Interviewer: What is the target, and where does the binder sit on it?

Designer: It is a putative nucleotidyltransferase from Archaea. The site combines an exposed strand near its C-terminus with a neighboring helical patch, flanked by charged side chains. A 63-residue minibinder lays its third strand along that target strand. Every verdict on binding here comes from a prediction of the interface, and the structures too are computed rather than measured.

Interviewer: The target sequence is MRRLKNPERIPYWAEIQRYVQDIVRALNPKLIILHGSIARGTFGIGSDVDLFIVAESLPKNPNERLKLLYSLDRTRAPLDPKAYTPTEVLKMLRKGHPLIMDALEDGIVIHADESYLRELMKTFQSAKRKYRRFDRGWIRVEG

The starting binder is MKFYAKLLTWGDVTIYKVSSDDVEVLMYDEEGGDVITEDELDEIEKIVMKIFGVDDVELEVIN

Folding the sequences together gives this model.
Amino acid sequence: MRRLKNPERIPYWAEIQRYVQDIVRALNPKLIILHGSIARGTFGIGSDVDLFIVAESLPKNPNERLKLLYSLDRTRAPLDPKAYTPTEVLKMLRKGHPLIMDALEDGIVIHADESYLRELMKTFQSAKRKYRRFDRGWIRVEG
Amino acid sequence: MKFYAKLLTWGDVTIYKVSSDDVEVLMYDEEGGDVITEDELDEIEKIVMKIFGVDDVELEVIN
């Protein structure tokens, strides 16, 4: 996980800032991480802006949750937000969910409750001991 | 060496799961679809061969 540096180099940075402000106002999230090809610096034409969001108050129904996330988008950027509750994040992280593992490994923190992030990163380092990263994902060897 | 590949949905993300008796590989594609394409299967086979240092694998797509 990385801290934000040189934001002017990030594609759609103005749109990301606007969306983050709207998400913070609406959901008071614990965490927002930019991840995927843009965060890695490997983006090209047609790349989405991948955002990982942690918030307490989210609809349980996946379709309603997605509607909420896109309803808060007032930009024309190709935003691809995914949001989870802290409880969901812990369960998925312990089972090696590759989006969450990638976001915590090499994502860029845009917004954070620092005590939450500190505890989450402890959990991530513990869970990561069972996995080995390669170019396209994560491998767990039972042994 | 034989592996099984499947797509699954987990947290609104499409995941490629490639597994054998002792091993689980989890990948996601930012542009993933509803089916595993032939090009994706070729990439997965190359990845598995590289990870295990083998020249050949048998990869079976399952549901």

How do they meet?

Designer: Binder Glu24 and Leu26 pair, backbone to backbone, with target Arg140 and Trp138. Binder Ile15, Leu26 and Tyr28 gather around target Pro98, while binder Val25, Met27, Ile47 and Ile51 cover target Phe134. Each variant mutates the parent, meaning the best binder so far, and is compared with it.

Interviewer: What does L7R do?

Designer: Leu7, on the binder's first strand, has no lasting contact with the target. The variant ranks worse. Arginine finds no steady partner either, and although binder Trp10 gains contact with target Pro98, the contacts don't explain the decline.

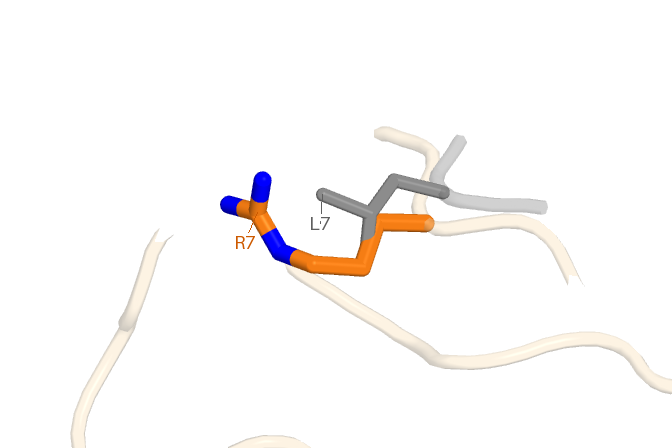
L7R, with no target residue near enough to draw; close-ups show the old side chain in gray, the new one in orange and target residues in blue. These views use one predicted model apiece and draw its polar contacts as dashes; the text goes by what most predictions agree on, which may be fewer bonds.

Interviewer: And E30F?

Designer: Binder Glu30 sits in a loop near target Asp50, another negative charge. Phenylalanine is predicted to be very damaging. No reliable binding arrangement emerges, so I can only infer that a large hydrophobic ring suits these polar surroundings poorly, even though it removes a repulsion.

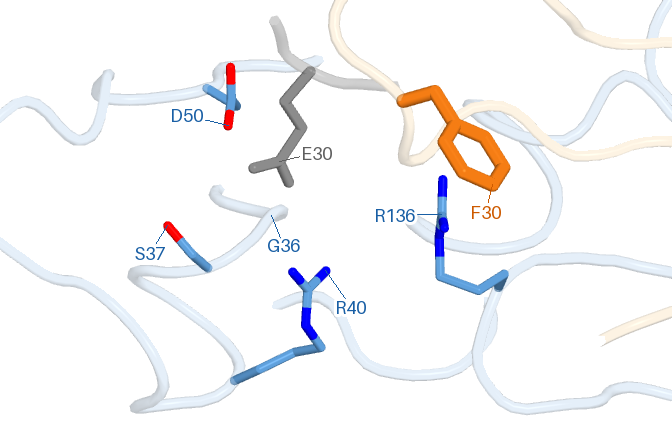
E30F overlaid on the parent's pose, near target Ser37, Arg40, Asp50 and Arg136.

Interviewer: What about L26V, on the pairing strand?

Designer: Binder Leu26 rests against target Pro98 and shares a backbone hydrogen bond with target Trp138. The variant ranks far worse, and its placement is uncertain. Valine generally suits strands, but it is shorter and may not reach the proline.

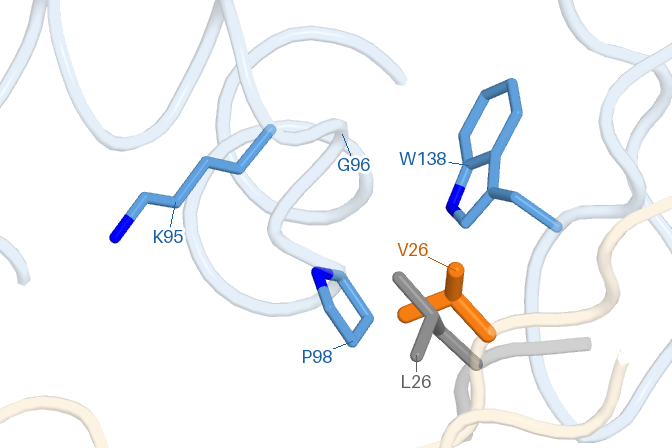
L26V beside target Lys95, Gly96, Pro98 and Trp138.

Interviewer: How does W10Y/V13F fare?

Designer: Binder Trp10 lies against target Met92, Lys95, Gly96 and His97, with a backbone hydrogen bond to that histidine. Binder Val13 touches target Lys82, His97 and Leu99. The pair is computed to be strongly unfavorable, with no dependable model of the complex. Phenylalanine may crowd the valine's space, but either mutation could be responsible.

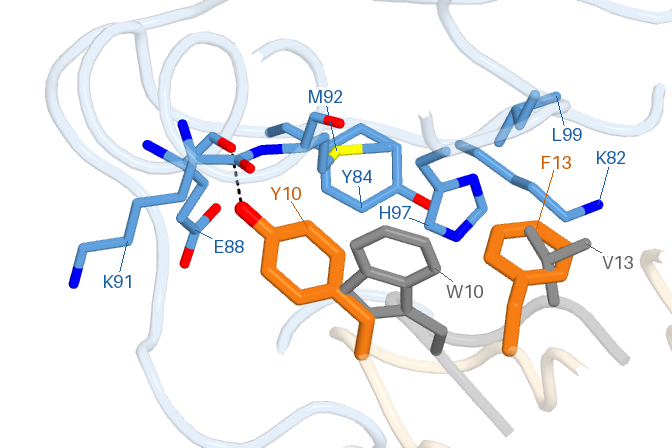
W10Y/V13F among target Lys82, Tyr84, Met92, His97 and Leu99.

Interviewer: What happens with V23S/E30F?

Designer: Binder Val23 only grazes target Ile139 and Arg140, and binder Glu30 is the acid near target Asp50. This variant is predicted to bind far worse and cannot be placed reliably. E30F does that alone, so all we learn about the serine is that it offers no rescue.

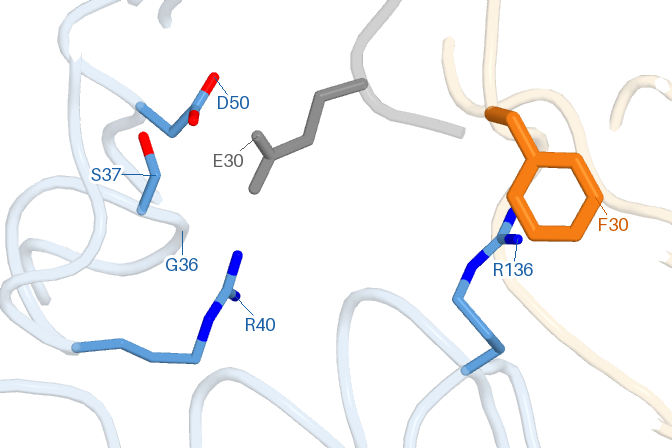
E30F from V23S/E30F, overlaid on the parent's pose near target Arg40, Asp50 and Arg136.

Interviewer: And V13L/E24S?

Designer: Binder Val13 nestles against target Lys82, His97 and Leu99, while binder Glu24 pairs with the backbone of target Arg140. Together the mutations rank far worse, leaving the geometry unresolved. Serine could keep a backbone bond, which casts some suspicion on extra bulk at position 13, but neither change is isolated.

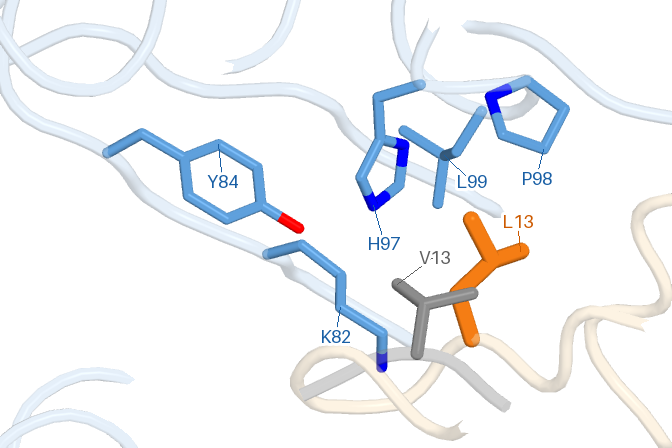
V13L overlaid on the parent's pose, with target Lys82, Tyr84, His97 and Leu99.

Interviewer: What comes of E24A/E43V?

Designer: Besides Glu24, opposite target Arg140, this replaces Glu43 on the binder's helix, which forms a salt bridge with target Arg136. The combination is predicted to be severely damaging, and no convincing complex forms. Valine cannot keep that charge pair, and alanine is a weak strand former, so both may contribute.

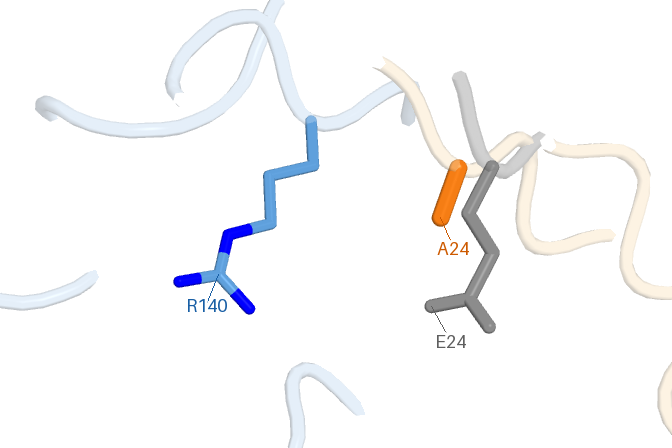
E24A opposite target Arg140.

Interviewer: How about W10D/V48I?

Designer: Binder Trp10 is the large ring spread across target Met92, Lys95, Gly96 and His97. Val48, on the binder's helix, has no persistent target contact. This variant ranks better and becomes the parent, carrying both mutations forward.

Binder Asp10 now hydrogen-bonds to target Tyr84 and His97, while binder Ile48 still has no steady partner. Binder Asp12 gains a salt bridge with target Lys82, although it and binder Glu30 now lie near the like charge of target Asp80. Binder Gly11 loses its backbone bond to target Tyr84, and binder Val13 its contact with target His97. A short hydrogen-bond acceptor plausibly suits this spot more than a broad ring does, but the isoleucine could also help within the binder's fold.

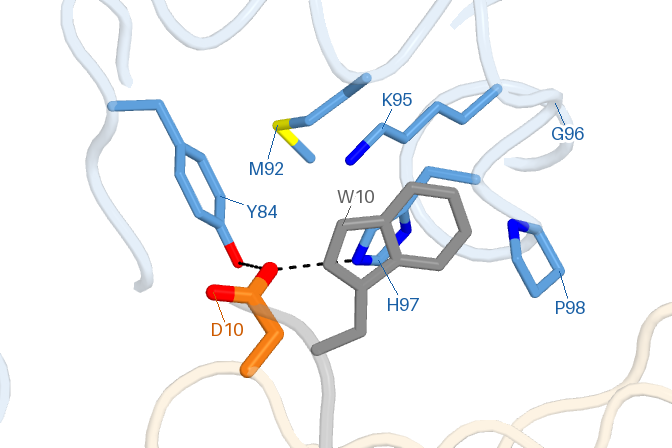
W10D with target Tyr84, Met92, Lys95 and His97.

Interviewer: On that parent, what does I15L/Y28A do?

Designer: Binder Ile15 touches target His97 and Pro98. Binder Tyr28 covers target Pro98, Leu99 and Asp102, and hydrogen-bonds to that aspartate. Predicted binding is far worse, with no trustworthy placement. Alanine removes both ring and hydroxyl, a likely cost, though leucine's different branching may matter too.

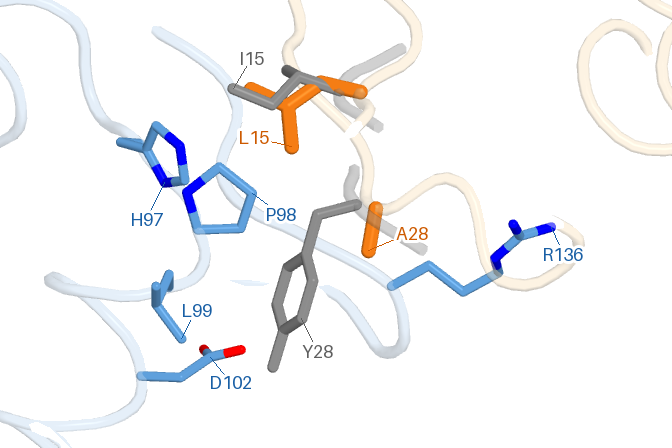
I15L/Y28A around target His97, Pro98, Leu99 and Asp102.

Interviewer: And D10Q/E30L?

Designer: Binder Asp10 bonds to target Tyr84 and His97. In this parent, binder Glu30 leans on target Lys82 and forms a salt bridge with it, despite target Asp50 and Asp80 nearby. The result is computed to be highly unfavorable. The new contacts are uncertain, but leucine cannot make that bridge, and glutamine may be too long for the aspartate's bonds.

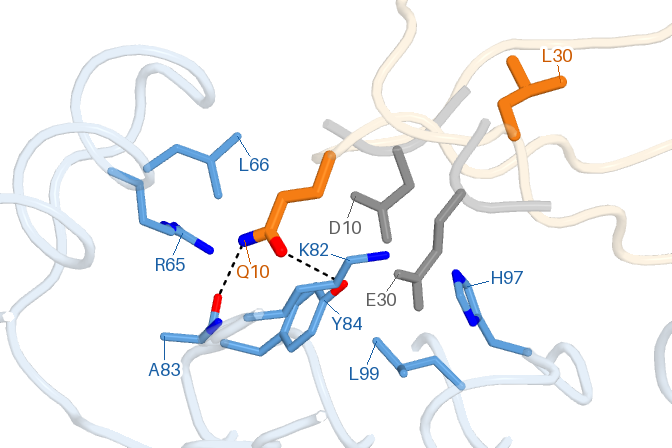
D10Q/E30L near target Lys82, Tyr84, His97 and Leu99.

Interviewer: What is the prediction for M27V?

Designer: Binder Met27 extends from the pairing strand onto target Phe134 and Arg136. Valine ranks far worse, without a clear docking position. Methionine's long, flexible chain probably fills a space that a short, branched one cannot.

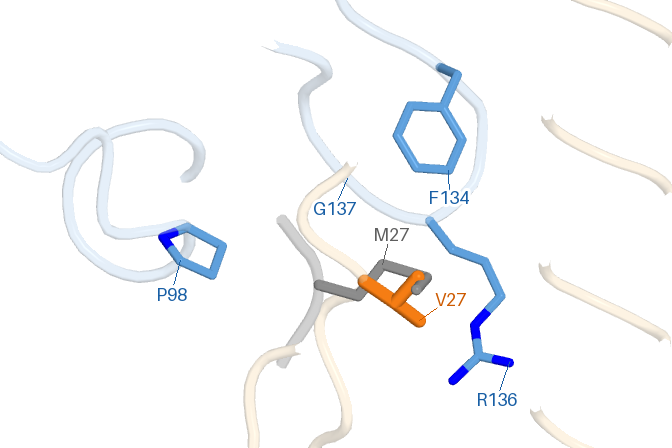
M27V beside target Pro98, Phe134, Arg136 and Gly137.

Interviewer: What about L26Q/I47V?

Designer: Binder Leu26 here contacts target Gly96 and Pro98 while pairing with target Trp138. Ile47, on the binder's helix, meets target Phe134 and Arg136. The mutations are predicted to do heavy damage, and the binder has no well-defined position. One adds polarity and the other trims a carbon, so hydrophobic packing may suffer at both patches.

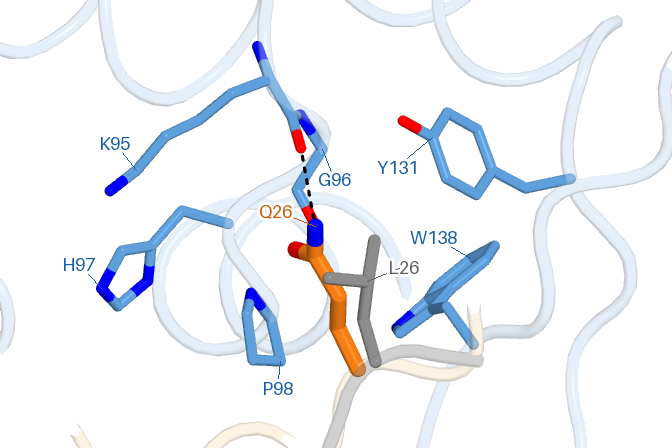
L26Q from L26Q/I47V, with target Gly96, Pro98, Tyr131 and Trp138.

Interviewer: How does D12G/Y28P rank?

Designer: Binder Asp12 bridges to target Lys82 near target Asp80, and binder Tyr28 engages target Pro98, Leu99 and Asp102. It ranks far worse, with no reliable contacts to inspect. Glycine gives up the charge, while proline removes the aromatic ring and may distort the strand. Their shares of the loss can't be separated.

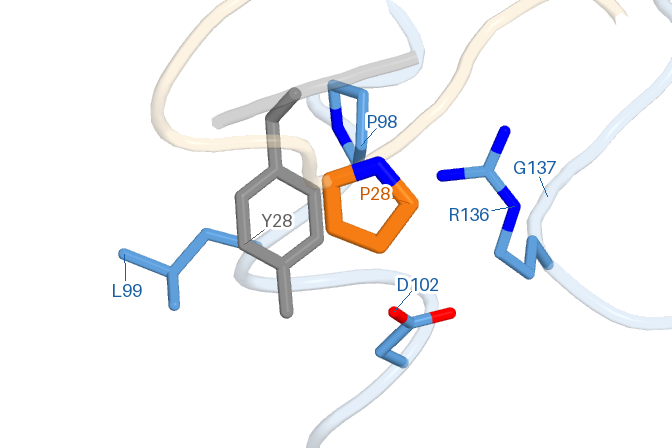
Y28P near target Pro98, Leu99, Asp102 and Arg136.

Interviewer: And D10E/E24P?

Designer: Binder Asp10 has its bonds to target Tyr84 and His97, and binder Glu24 both rests on target Arg140 and pairs with its backbone. The variant is predicted to bind much worse, and its arrangement is unsettled. Proline lacks the backbone amide hydrogen used in strand pairing, making it a natural suspect, though the longer acid at position 10 may also fit poorly.

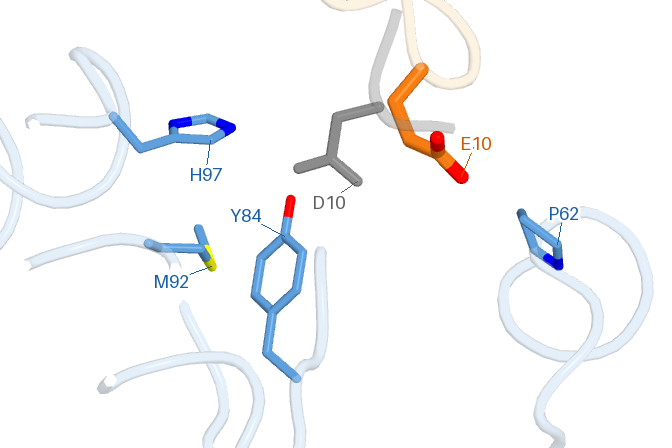
D10E overlaid on the parent's pose, with target Pro62, Tyr84, Met92 and His97.

Interviewer: What follows from G11S/I15H?

Designer: Gly11, in a binder loop, has no stable target contact in this parent, while binder Ile15 sits against target His97 and Pro98. The pair is computed to be very unfavorable and yields no credible complex. The loop may need glycine's flexibility, or polar histidine may be a poor cover for the proline.

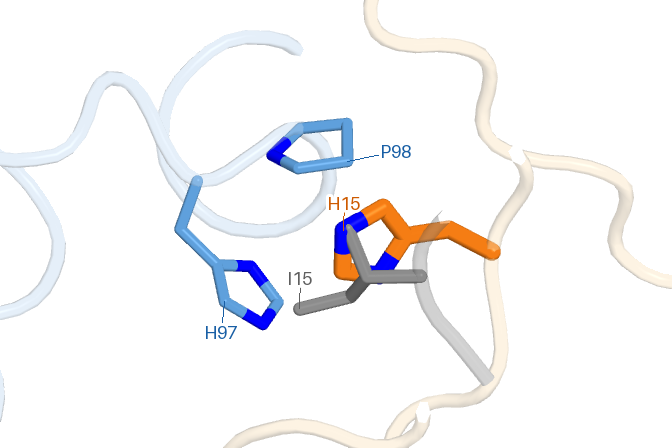
I15H beside target His97 and Pro98.

Interviewer: What does L26Q do by itself?

Designer: It replaces the binder leucine that touches target Gly96 and Pro98, this time leaving binder Ile47 intact. It ranks far worse, again with uncertain placement, so glutamine suffices without I47V. Taken with L26V, this suggests the position needs both leucine's reach and its nonpolar character.

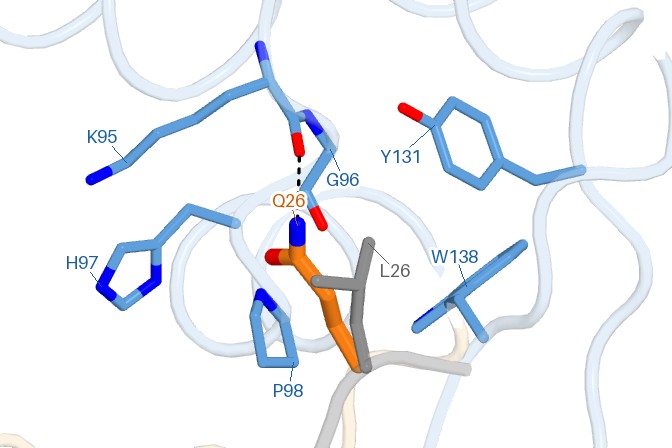
L26Q with target Gly96, His97, Pro98 and Trp138.

Interviewer: And E43L?

Designer: Binder Glu43 supplies the salt bridge to target Arg136. Leucine is predicted to be highly damaging. It makes no steady target contact, and other interactions go too: binder Asp10 with target Tyr84, binder Asp12 with target Lys82, and binder Leu26 with target Gly96.

Binder Met27 picks up target Gly137, and binder Glu30 gains a hydrogen bond to the backbone of target Ser37 and a salt bridge with target Arg40, evidently without compensating. I infer that the original bridge helps set the whole binder's position, which also fits E24A/E43V.

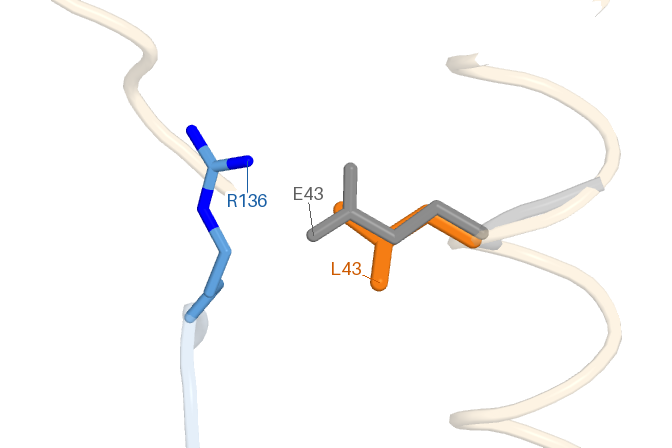
E43L near target Arg136, with the parent overlaid on the variant's pose.

Interviewer: How does I51Y fare, further along the helix?

Designer: Binder Ile51 touches both Phe134 and Ile139 of the target. The variant ranks worse. Tyrosine keeps only the Ile139 contact. Binder Asp10 and Val13 gain packing against target His97, and binder Met27 against target Gly137, but binder Asp10 loses its bond to target Tyr84 and binder Asp12 its bridge to target Lys82. The ring may be too bulky, nudging the binder out of position.

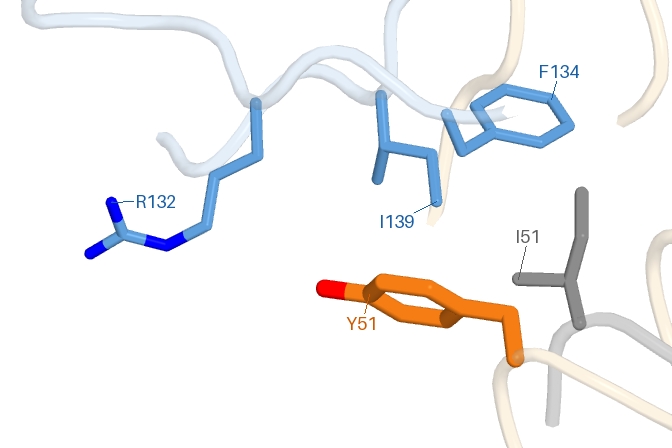
I51Y among target Arg132, Phe134 and Ile139.

Interviewer: What about E24D?

Designer: Binder Glu24 pairs with the backbone of target Arg140 and lies against that residue. The variant is predicted to bind better and becomes the parent. Aspartate keeps both interactions and adds a salt bridge to the arginine, probably because the shorter chain places its charge more suitably. That seems to outweigh binder Lys17 coming near the same positive charge and binder Val25 losing contact with target Ile139.

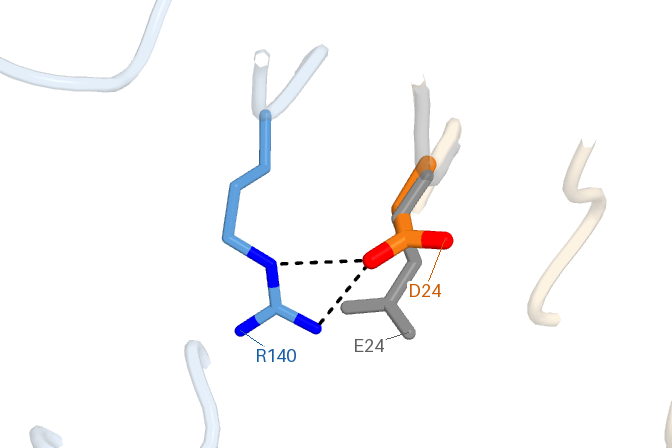
E24D opposite target Arg140.

Interviewer: Which design is best overall?

Designer: The one carrying W10D/E24D/V48I. It ranks far better than the start, and its interface is predicted with confidence. Its sequence is MKFYAKLLTDGDVTIYKVSSDDVDVLMYDEEGGDVITEDELDEIEKIIMKIFGVDDVELEVIN

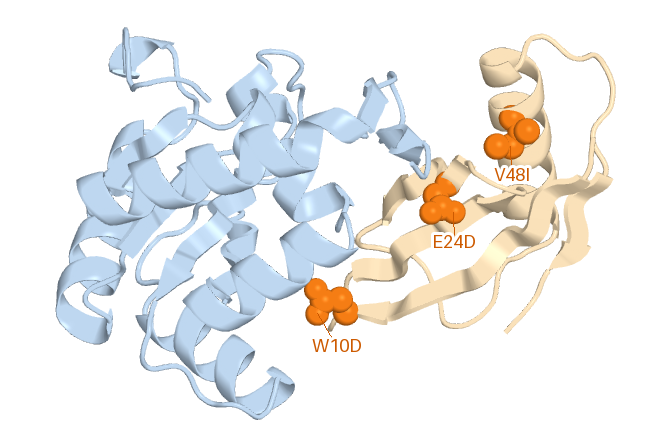
The final complex, with the target pale blue, the binder pale orange and the side chains changed by W10D/E24D/V48I as orange spheres.

Interviewer: So what does this target want from a binder?

Designer: The predictions favor a paired strand, with binder Asp22, Asp24 and Leu26 bonding to the backbones of target Glu142, Arg140 and Trp138. Around it they favor closely fitted nonpolar side chains. Binder Ile15, Leu26 and Tyr28 cover target Pro98, with the tyrosine also bonding to target Asp102 and binder Val13 touching target Leu99. Binder Val25, Met27, Ile47 and Ile51 cover target Phe134. Single mutations support leucine at 26, methionine at 27 and isoleucine at 51, while the rest rely on modelled contacts or paired changes.

At the edges, the predictions favor well-placed acids: binder Asp24 for target Arg140, binder Glu43 for target Arg136, binder Asp12 and Glu30 for target Lys82, and probably binder Asp10 for target Tyr84 and His97. In the binder, they disfavor shortening positions 26 or 27, making 26 polar, putting a ring at 51, and exchanging the acids at 30 or 43 for hydrophobic residues. Proline in the pairing strand and extra bulk at 13 also look unfavorable, though both appear only alongside other mutations.